# Designing a minibinder for CbpM

The target is the chaperone modulatory protein CbpM from Amorphus.

Target sequence: MSYTEDQVVATVETLSVERLRRWVAEGWIIPATGEAVLTFTEIDVARVRLVCHLTDELDVGEEAVPVILSLLDQVHGLRGELKRLAGAIERQPETVRDAIRRELEPDRTG

Starting binder sequence: DKLTKREFLRFRRRTIEETERRLREAAADPSLSAAELINRMADILAEGQVAIIAAALAVIGGTNLKPVYEYARLRAQQ

Computed backbone of the complex, before any changes:
Amino acid sequence: MSYTEDQVVATVETLSVERLRRWVAEGWIIPATGEAVLTFTEIDVARVRLVCHLTDELDVGEEAVPVILSLLDQVHGLRGELKRLAGAIERQPETVRDAIRRELEPDRTG
Amino acid sequence: DKLTKREFLRFRRRTIEETERRLREAAADPSLSAAELINRMADILAEGQVAIIAAALAVIGGTNLKPVYEYARLRAQQ
């Protein structure tokens, strides 16, 4: 499901359109821009709720918000890179896949 | 209330130990292919890191960590 700017503001408590636009301008929220209007996914809405929580409830300094978002993005990015590696391994011949699996066994020393 | 520094360090240690246990269990599972194991490891590692980040935020200011975990949950579905 996708949301317009106004729908996000209506859904997220304490959010104003000015705050949302500021966070988009800062790069804290990155919506889709393939059409004449910004659209927000469920993930984007959850990220907006997270930023609201960091700023309003936890009183995290504004300079720390992008650091926290970057750390979470790095976790997901690394997870994604590992899943891409898994896909590449799956495309290999069975002999290569089996050799790799043996090397991943616990306590493999030789 | 906030998590104390000592409580955070204890939680971090337990989370690292649990992550290592889960990785060992997955690696020892003969039913998992190499690709399946790496996919499982990716999820196990990400879950441990999100938990540590959330606990660090609890030291700073809060006990309501639902927004961190909800965001992480949705990202993990991709």
């Amino acid at each position: 499901m996708s949301y317009t700017e106004d729908q996000v503001v209506a859904t997220v408590e304490t959010l104003s359109v000015e705050r949302l636009r500021r966070w988009v301008a800062e790069g804290w929220i990155i919506p889709a821009t393939g059409e004449a209007v910004l659209t927000f996914t469920e993930i984007d809405v959850a990220r907006v709720r997270l930023v609201c929580h960091l700023t309003d409830e936890l009183d995290v300094g504004e300079e720390a918000v992008p650091v926290i978002l970057s750390l979470l993005d790095q976790v997901h990015g690394l997870r994604g890179e590992l899943k891409r590696l898994a896909g590449a391994i799956e495309r290999q011949p069975e002999t290569v896949r089996d050799a790799i699996r043996r090397e991943l066994e616990p306590d493999r020393t030789g | 209330d906030k998590l104390t520094k000592r409580e955070f360090l204890r939680f971090r240690r337990r989370t690292i130990e649990e992550t290592e246990r889960r990785l060992r269990e997955a690696a020892a599972d003969p039913s998992l292919s190499a690709a399946e194991l790496i996919n499982r490891m990716a999820d196990i590692l990400a879950e441990g890191q999100v938990a540590i980040i959330a606990a660090a935020l609890a030291v700073i200011g809060g006990t309501n960590l639902k927004p961190v975990y909800e965001y992480a949950r949705l990202r993990a579905q991709q």

All structures and binding effects described here are computed predictions, not laboratory measurements.

## The middle of helix 2

The first candidate makes two replacements in helix 2 of the starting binder, Asn39Gly and Ile53Val. Asn39 hydrogen-bonds to target Lys83, and Ile53 rests against target Leu71 and Leu72. What the pair produces is weaker predicted binding. Gly39 bonds to Lys83 through its backbone, while Val53 reaches only Leu72. Reduced hydrophobic coverage and glycine's tendency to loosen helices are both plausible causes.

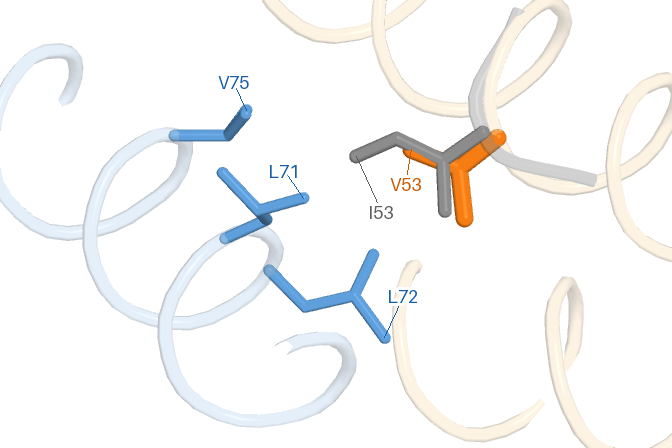
Ile53Val beside target Leu71, Leu72 and Val75, with the old side chain gray, the new one orange and target residues blue. Here and below, any dashes link polar atoms that lie close in one sampled model; some don't hold up in repeat predictions, and the text doesn't count them.

Ala35Lys and Ala42Ser replace one alanine lying against target Ala86 and Glu90 and another nestled among target Arg79, Leu82 and Lys83. This variant is predicted to show weaker binding than the current lead, still the starting design. Lys35 forms no salt bridge to Glu90, and Ser42 loses Lys83. A hydroxyl may be poorly suited to the hydrophobic surface of Leu82.

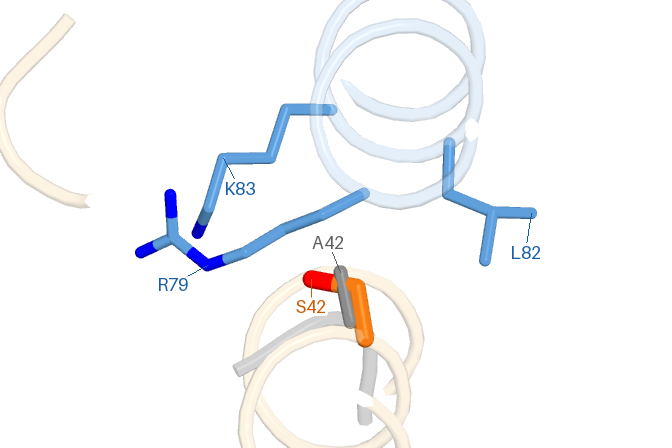
Ala42Ser among target Arg79, Leu82 and Lys83.

## Helix 3 and the start of helix 2

Ala34Asp, Arg75His and Ala76Gln come together. Ala34 touches target Ile100 and Arg101; in helix 3, Arg75 forms a salt bridge with target Asp73, and the Ala76 backbone bonds to target Arg79. The model output is severely impaired binding. Asp34 pairs with Arg101 but leaves Ile100, His75 drops the Asp73 bridge, and Gln76 adds packing against Arg79. Binder helix 1 also loses its hold on target Arg101 and Pro106, so the losses probably outweigh the new charge pair.

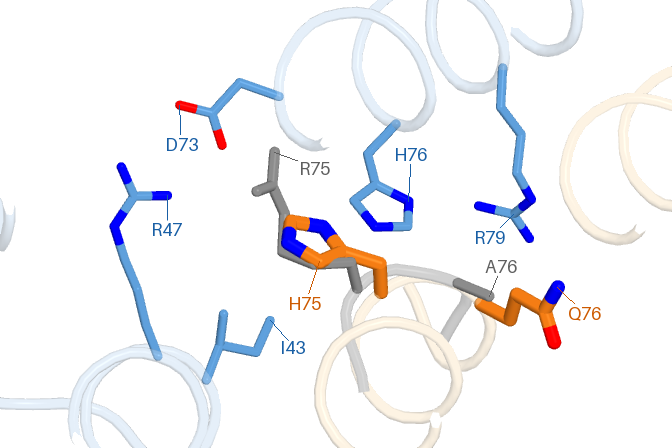
Arg75His and Ala76Gln with target Ile43, Arg47, Asp73, His76 and Arg79.

The next candidate combines Gln49Arg, Ile60Val and Tyr71Arg. Gln49 contacts target Val75, and Ile60 grazes target Leu58 and Val60. Tyr71 sits among target Ile43, Ala46, Leu50 and Leu72, hydrogen-bonding to target Arg47 and Asp73. Predicted affinity is severely compromised. No reliable binding arrangement emerges, so new contacts cannot be assigned. A likely problem is exchanging a well-packed ring for a positive charge beside Arg47.

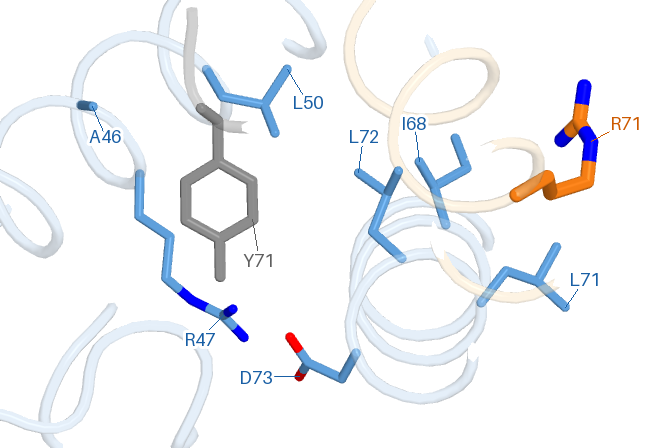
Tyr71Arg laid onto the earlier design's pose, near target Arg47, Leu50, Leu72 and Asp73.

Ala34Glu, Ile53Leu and Gln78Tyr alter the contacts with target Ile100 and Arg101, Leu71 and Leu72, and Ile43, respectively. They are predicted to render the binder less potent at binding. Glu34 gains target Ile89 and a salt bridge to target Arg97 but gives up Ile100, and Leu53 misses Leu71. Tyr78 keeps Ile43, although binder Tyr71 loses it. Both substitutes at position 53 lose Leu71, suggesting that isoleucine's shape matters.

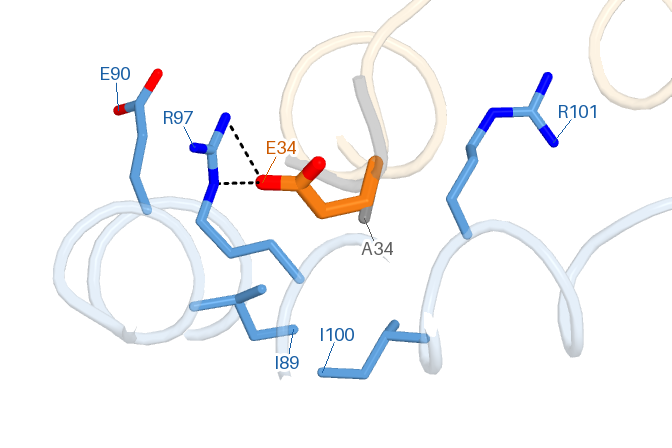
Ala34Glu near target Ile89, Arg97, Ile100 and Arg101.

## Polar contacts along the edges

Asn39Arg and Asn64Asp change the helix 2 partner of target Lys83 and a loop residue that holds target His53. For this variant, the modelled strength of binding persists at about the same level, and the current lead stays. Arg39 switches to target Ala86 and a salt bridge with target Glu90. Asp64 retains His53 but approaches the like-charged target Glu57. The effects may cancel, or both may be small.

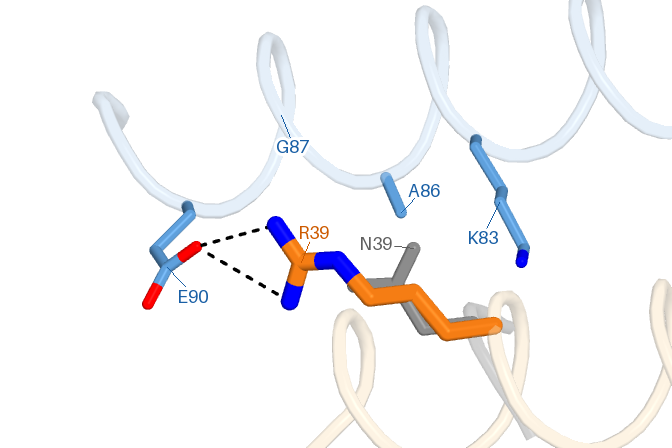
Asn39Arg with target Lys83, Ala86, Gly87 and Glu90.

Asn39Ser changes the same Lys83 partner, alongside Ala72Ser at a helix 3 position without a consistent target contact. What these replacements produce is tighter predicted binding, and both enter the current lead. Ser39 lies against target Lys83 and bonds to it through backbone and side chain, while Ser72 gains a hydrogen bond to target His76. Either small hydroxyl could help by adding a polar contact with little bulk.

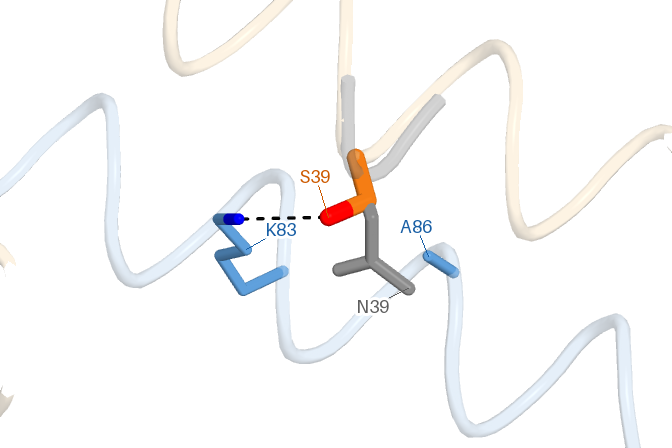
Asn39Ser beside target Lys83 and Ala86.

## Helix 2 and its flanking loops

Leu32Asp, Ala34Val and Leu57Glu involve both ends of helix 2. The Leu32 backbone bonds to target Arg101, Ala34 meets target Ile100 and Arg101, and Leu57 covers target Leu54, Leu58 and Ile68. This variant is expected to show far weaker binding than the current lead. Asp32 keeps the backbone bond and Val34 adds target Ile89 and Arg97, but Glu57 retains only Leu54. Placing a carboxylate in that hydrophobic patch is probably the main cost.

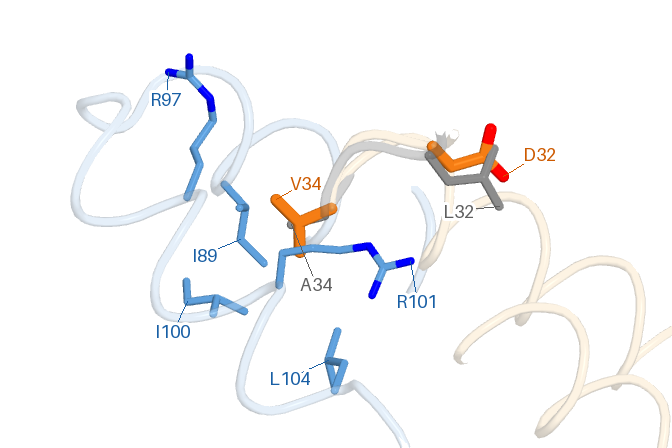
Ala34Val and Leu32Asp near target Ile89, Arg97, Ile100 and Arg101.

Ser39Arg, Ile60Val and Asn64Asp replace the serine holding target Lys83, the isoleucine skimming target Leu58 and Val60, and the asparagine on target His53. The model output is essentially unaltered binding, so none is kept. Arg39 again pairs with target Glu90, binder Val60 settles against target Val60, and Asp64 again nears target Glu57. The new contacts may merely offset that repulsion and the lost Lys83 bonds.

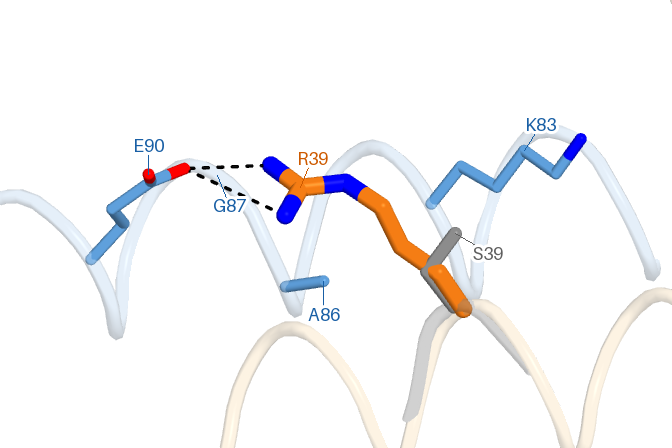
Ser39Arg near target Lys83, Ala86 and Glu90.

Ala42Ile and Leu57Phe enlarge two side chains, the first facing target Arg79 and Leu82, the second target Leu54, Leu58 and Ile68. Computed affinity is heavily compromised. Ile42 adds target Lys83, while Phe57 cedes Leu58 to binder Ile60. These modest contact changes do not explain so large a drop, though the extra bulk may disturb how the helices fit together.

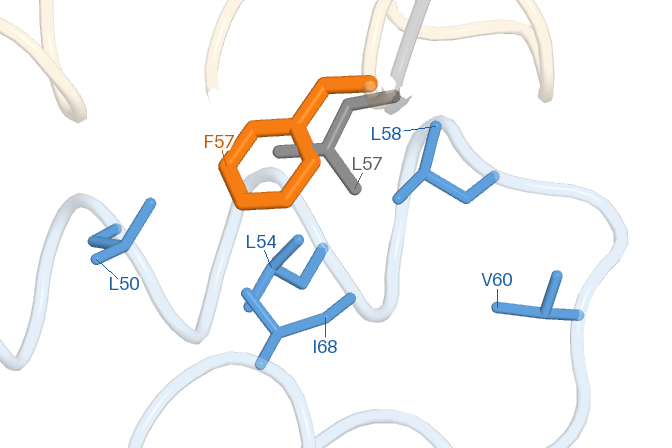
Leu57Phe among target Leu50, Leu54, Leu58, Val60 and Ile68.

Another candidate carries Pro30Arg, Ser39Arg and Ala51Asp. Loop residue Pro30 only brushes target Arg101, Ser39 holds target Lys83, and Ala51 has no regular target partner. The set is predicted to render the binder more potent at binding, and all three join the current lead. Arg30 and Arg39 form salt bridges with target Glu105 and Glu90, respectively, while Asp51 stays off the interface. Since earlier Arg39 candidates show no net gain, reaching Glu105 is a plausible contributor, but it is not tested alone.

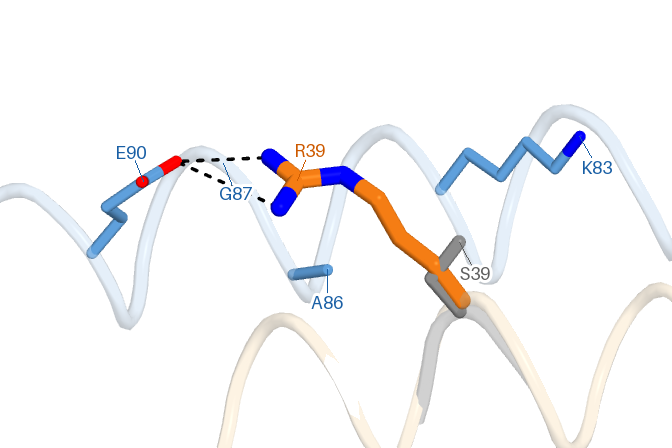
Ser39Arg alongside target Lys83, Ala86, Gly87 and Glu90.

Ala42Trp, Ala46Glu and Ala76Glu all surround target Arg79, which Ala42 and Ala46 press against and Ala76 now scarcely reaches. For this variant, the predicted strength of binding shrinks sharply. Trp42 gains target Leu78, Glu46 bonds to target His76 and pairs with Arg79, and Glu76 remains peripheral. However, binder Ile38 loses target Ala86 and Leu104, and binder Asp43 loses its bridge to target Lys83. The larger residues may wedge helix 2 away from its usual seat.

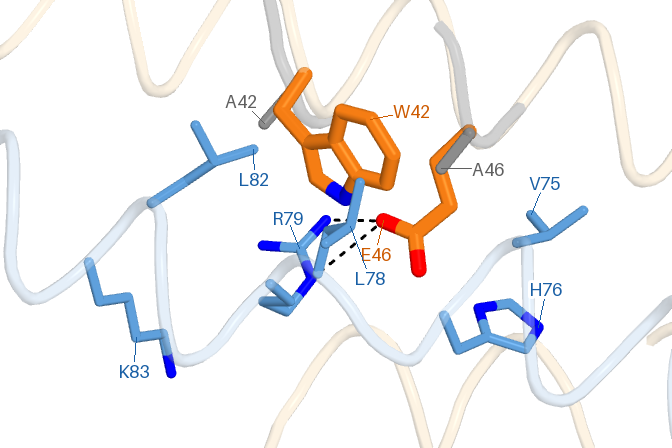
Ala42Trp and Ala46Glu with target His76, Leu78, Arg79, Leu82 and Lys83.

Ala27Thr and Leu32His change residues whose backbones bond to target Arg101, and Arg39Asn changes the partner of target Glu90. What they produce is roughly unaltered predicted binding, leaving the current lead in place. Both backbone bonds survive, Thr27 adds target Glu105, and Asn39 makes only glancing contact. The Glu90 bridge thus appears dispensable, or at least easily compensated.

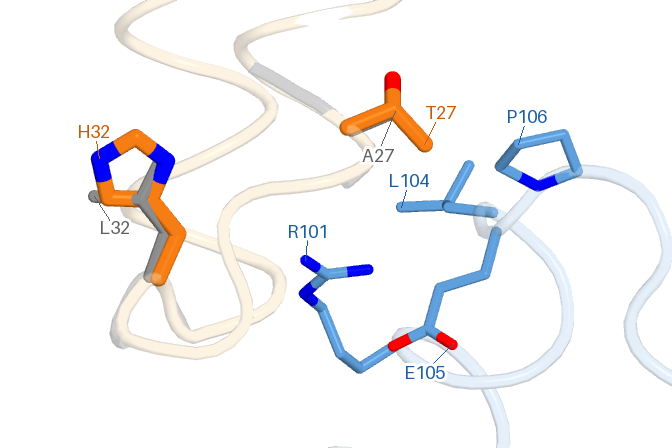
Ala27Thr and Leu32His near target Arg101, Leu104, Glu105 and Pro106.

## The hydrophobic patches

Arg30Phe, Leu37Ala and Leu57Ile come next. Arg30 pairs with target Glu105, Leu37 leans on target Arg101 and Leu104, and Leu57 covers target Leu54, Leu58 and Ile68. This variant is predicted to show stronger binding than the current lead, and it takes over that role. Phe30 lies against Glu105, Ala37 hardly reaches Leu104, and Ile57 keeps Leu54 and Ile68. Binder Ile38 loses some packing and binder Tyr71 its bond to target Asp73, so the contacts do not explain the gain. They do suggest that neither the Glu105 salt bridge nor the Leu58 contact is essential.

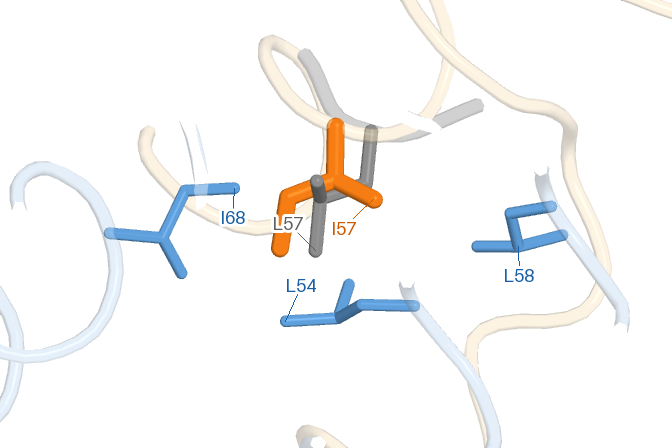
Leu57Ile beside target Leu54, Leu58 and Ile68.

Gln49Met and Val50Phe sit midway along helix 2, where Gln49 meets target Val75 and Val50 lightly touches target Leu72, Val75 and His76. The model output is greatly impaired binding. Met49 keeps Val75, and Phe50 presses on all three neighbours. Binder Tyr71 regains target Asp73, but binder Ser72 loses its bond to His76, possibly because the new ring crowds that histidine.

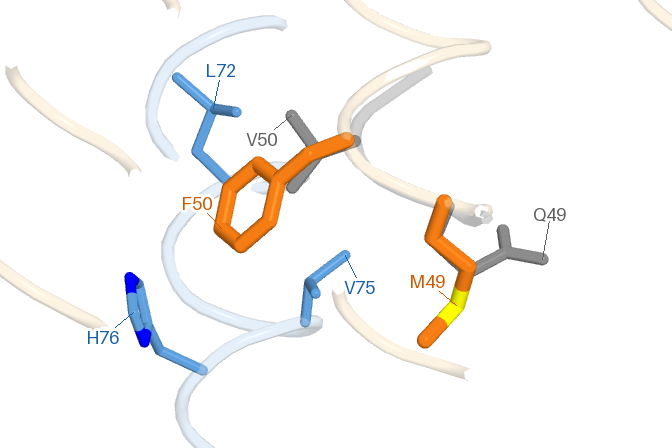
Val50Phe and Gln49Met with target Leu72, Val75 and His76.

Arg39Tyr, Ile57Tyr and Tyr71Trp replace the arginine paired with target Glu90, the isoleucine on target Leu54 and Ile68, and the tyrosine bonded to target Arg47. Predicted affinity is badly compromised. Tyr39 lies on target Lys83 and Ala86 without a salt bridge, and Tyr57 trades Ile68 for a hydrogen bond to target Glu57. Trp71 loses target Ala46 and the Arg47 bond, while binder Arg75 loses target Asp73. The larger rings at 57 and 71 probably fit their sites poorly.

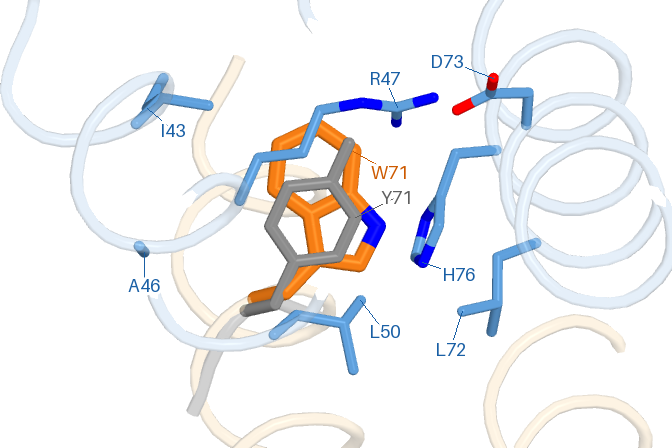
Tyr71Trp among target Ala46, Arg47, Leu50, Leu72 and Asp73.

## The whole interface

The best design overall is the candidate that introduces Arg30Phe, Leu37Ala and Leu57Ile. It is predicted to bind far better than the start, from which it differs by Pro30Phe, Leu37Ala, Asn39Arg, Ala51Asp, Leu57Ile and Ala72Ser.

Final binder sequence: DKLTKREFLRFRRRTIEETERRLREAAADFSLSAAEAIRRMADILAEGQVDIIAAAIAVIGGTNLKPVYEYSRLRAQQ

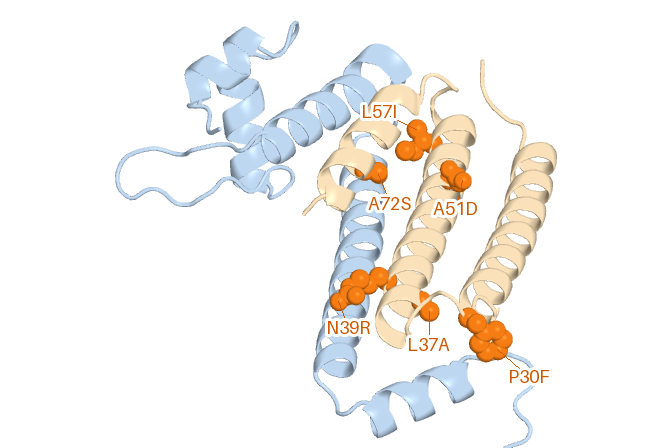
The final complex, with the target pale blue, the binder pale orange and side chains that differ from the start as orange spheres.

Because replacements always come in groups, preferences at single positions are inferences. Along binder helix 2, the predictions favor alanine at 34, 42 and 46, with Asp43 pairing with target Arg79 and Lys83. They also favor Gln49 and Val50 near target Val75, Ile53 on target Leu71 and Leu72, and a branched aliphatic residue at 57 against target Leu54 and Ile68.

On helix 3, they favor Tyr71 between target Arg47, Leu50 and Leu72, supported by Ser72 bonding to target His76 and Arg75 pairing with target Asp73. The binder's loops hold target Arg101 and His53 through backbone bonds and tolerate more variation. Arginine or phenylalanine at binder position 30 reaches target Glu105, and position 39 accepts serine, arginine or asparagine.

The predictions disfavor charge or larger rings at binder positions 57 and 71, and added bulk at 34, 42, 46 and 50, even when it brings new contacts.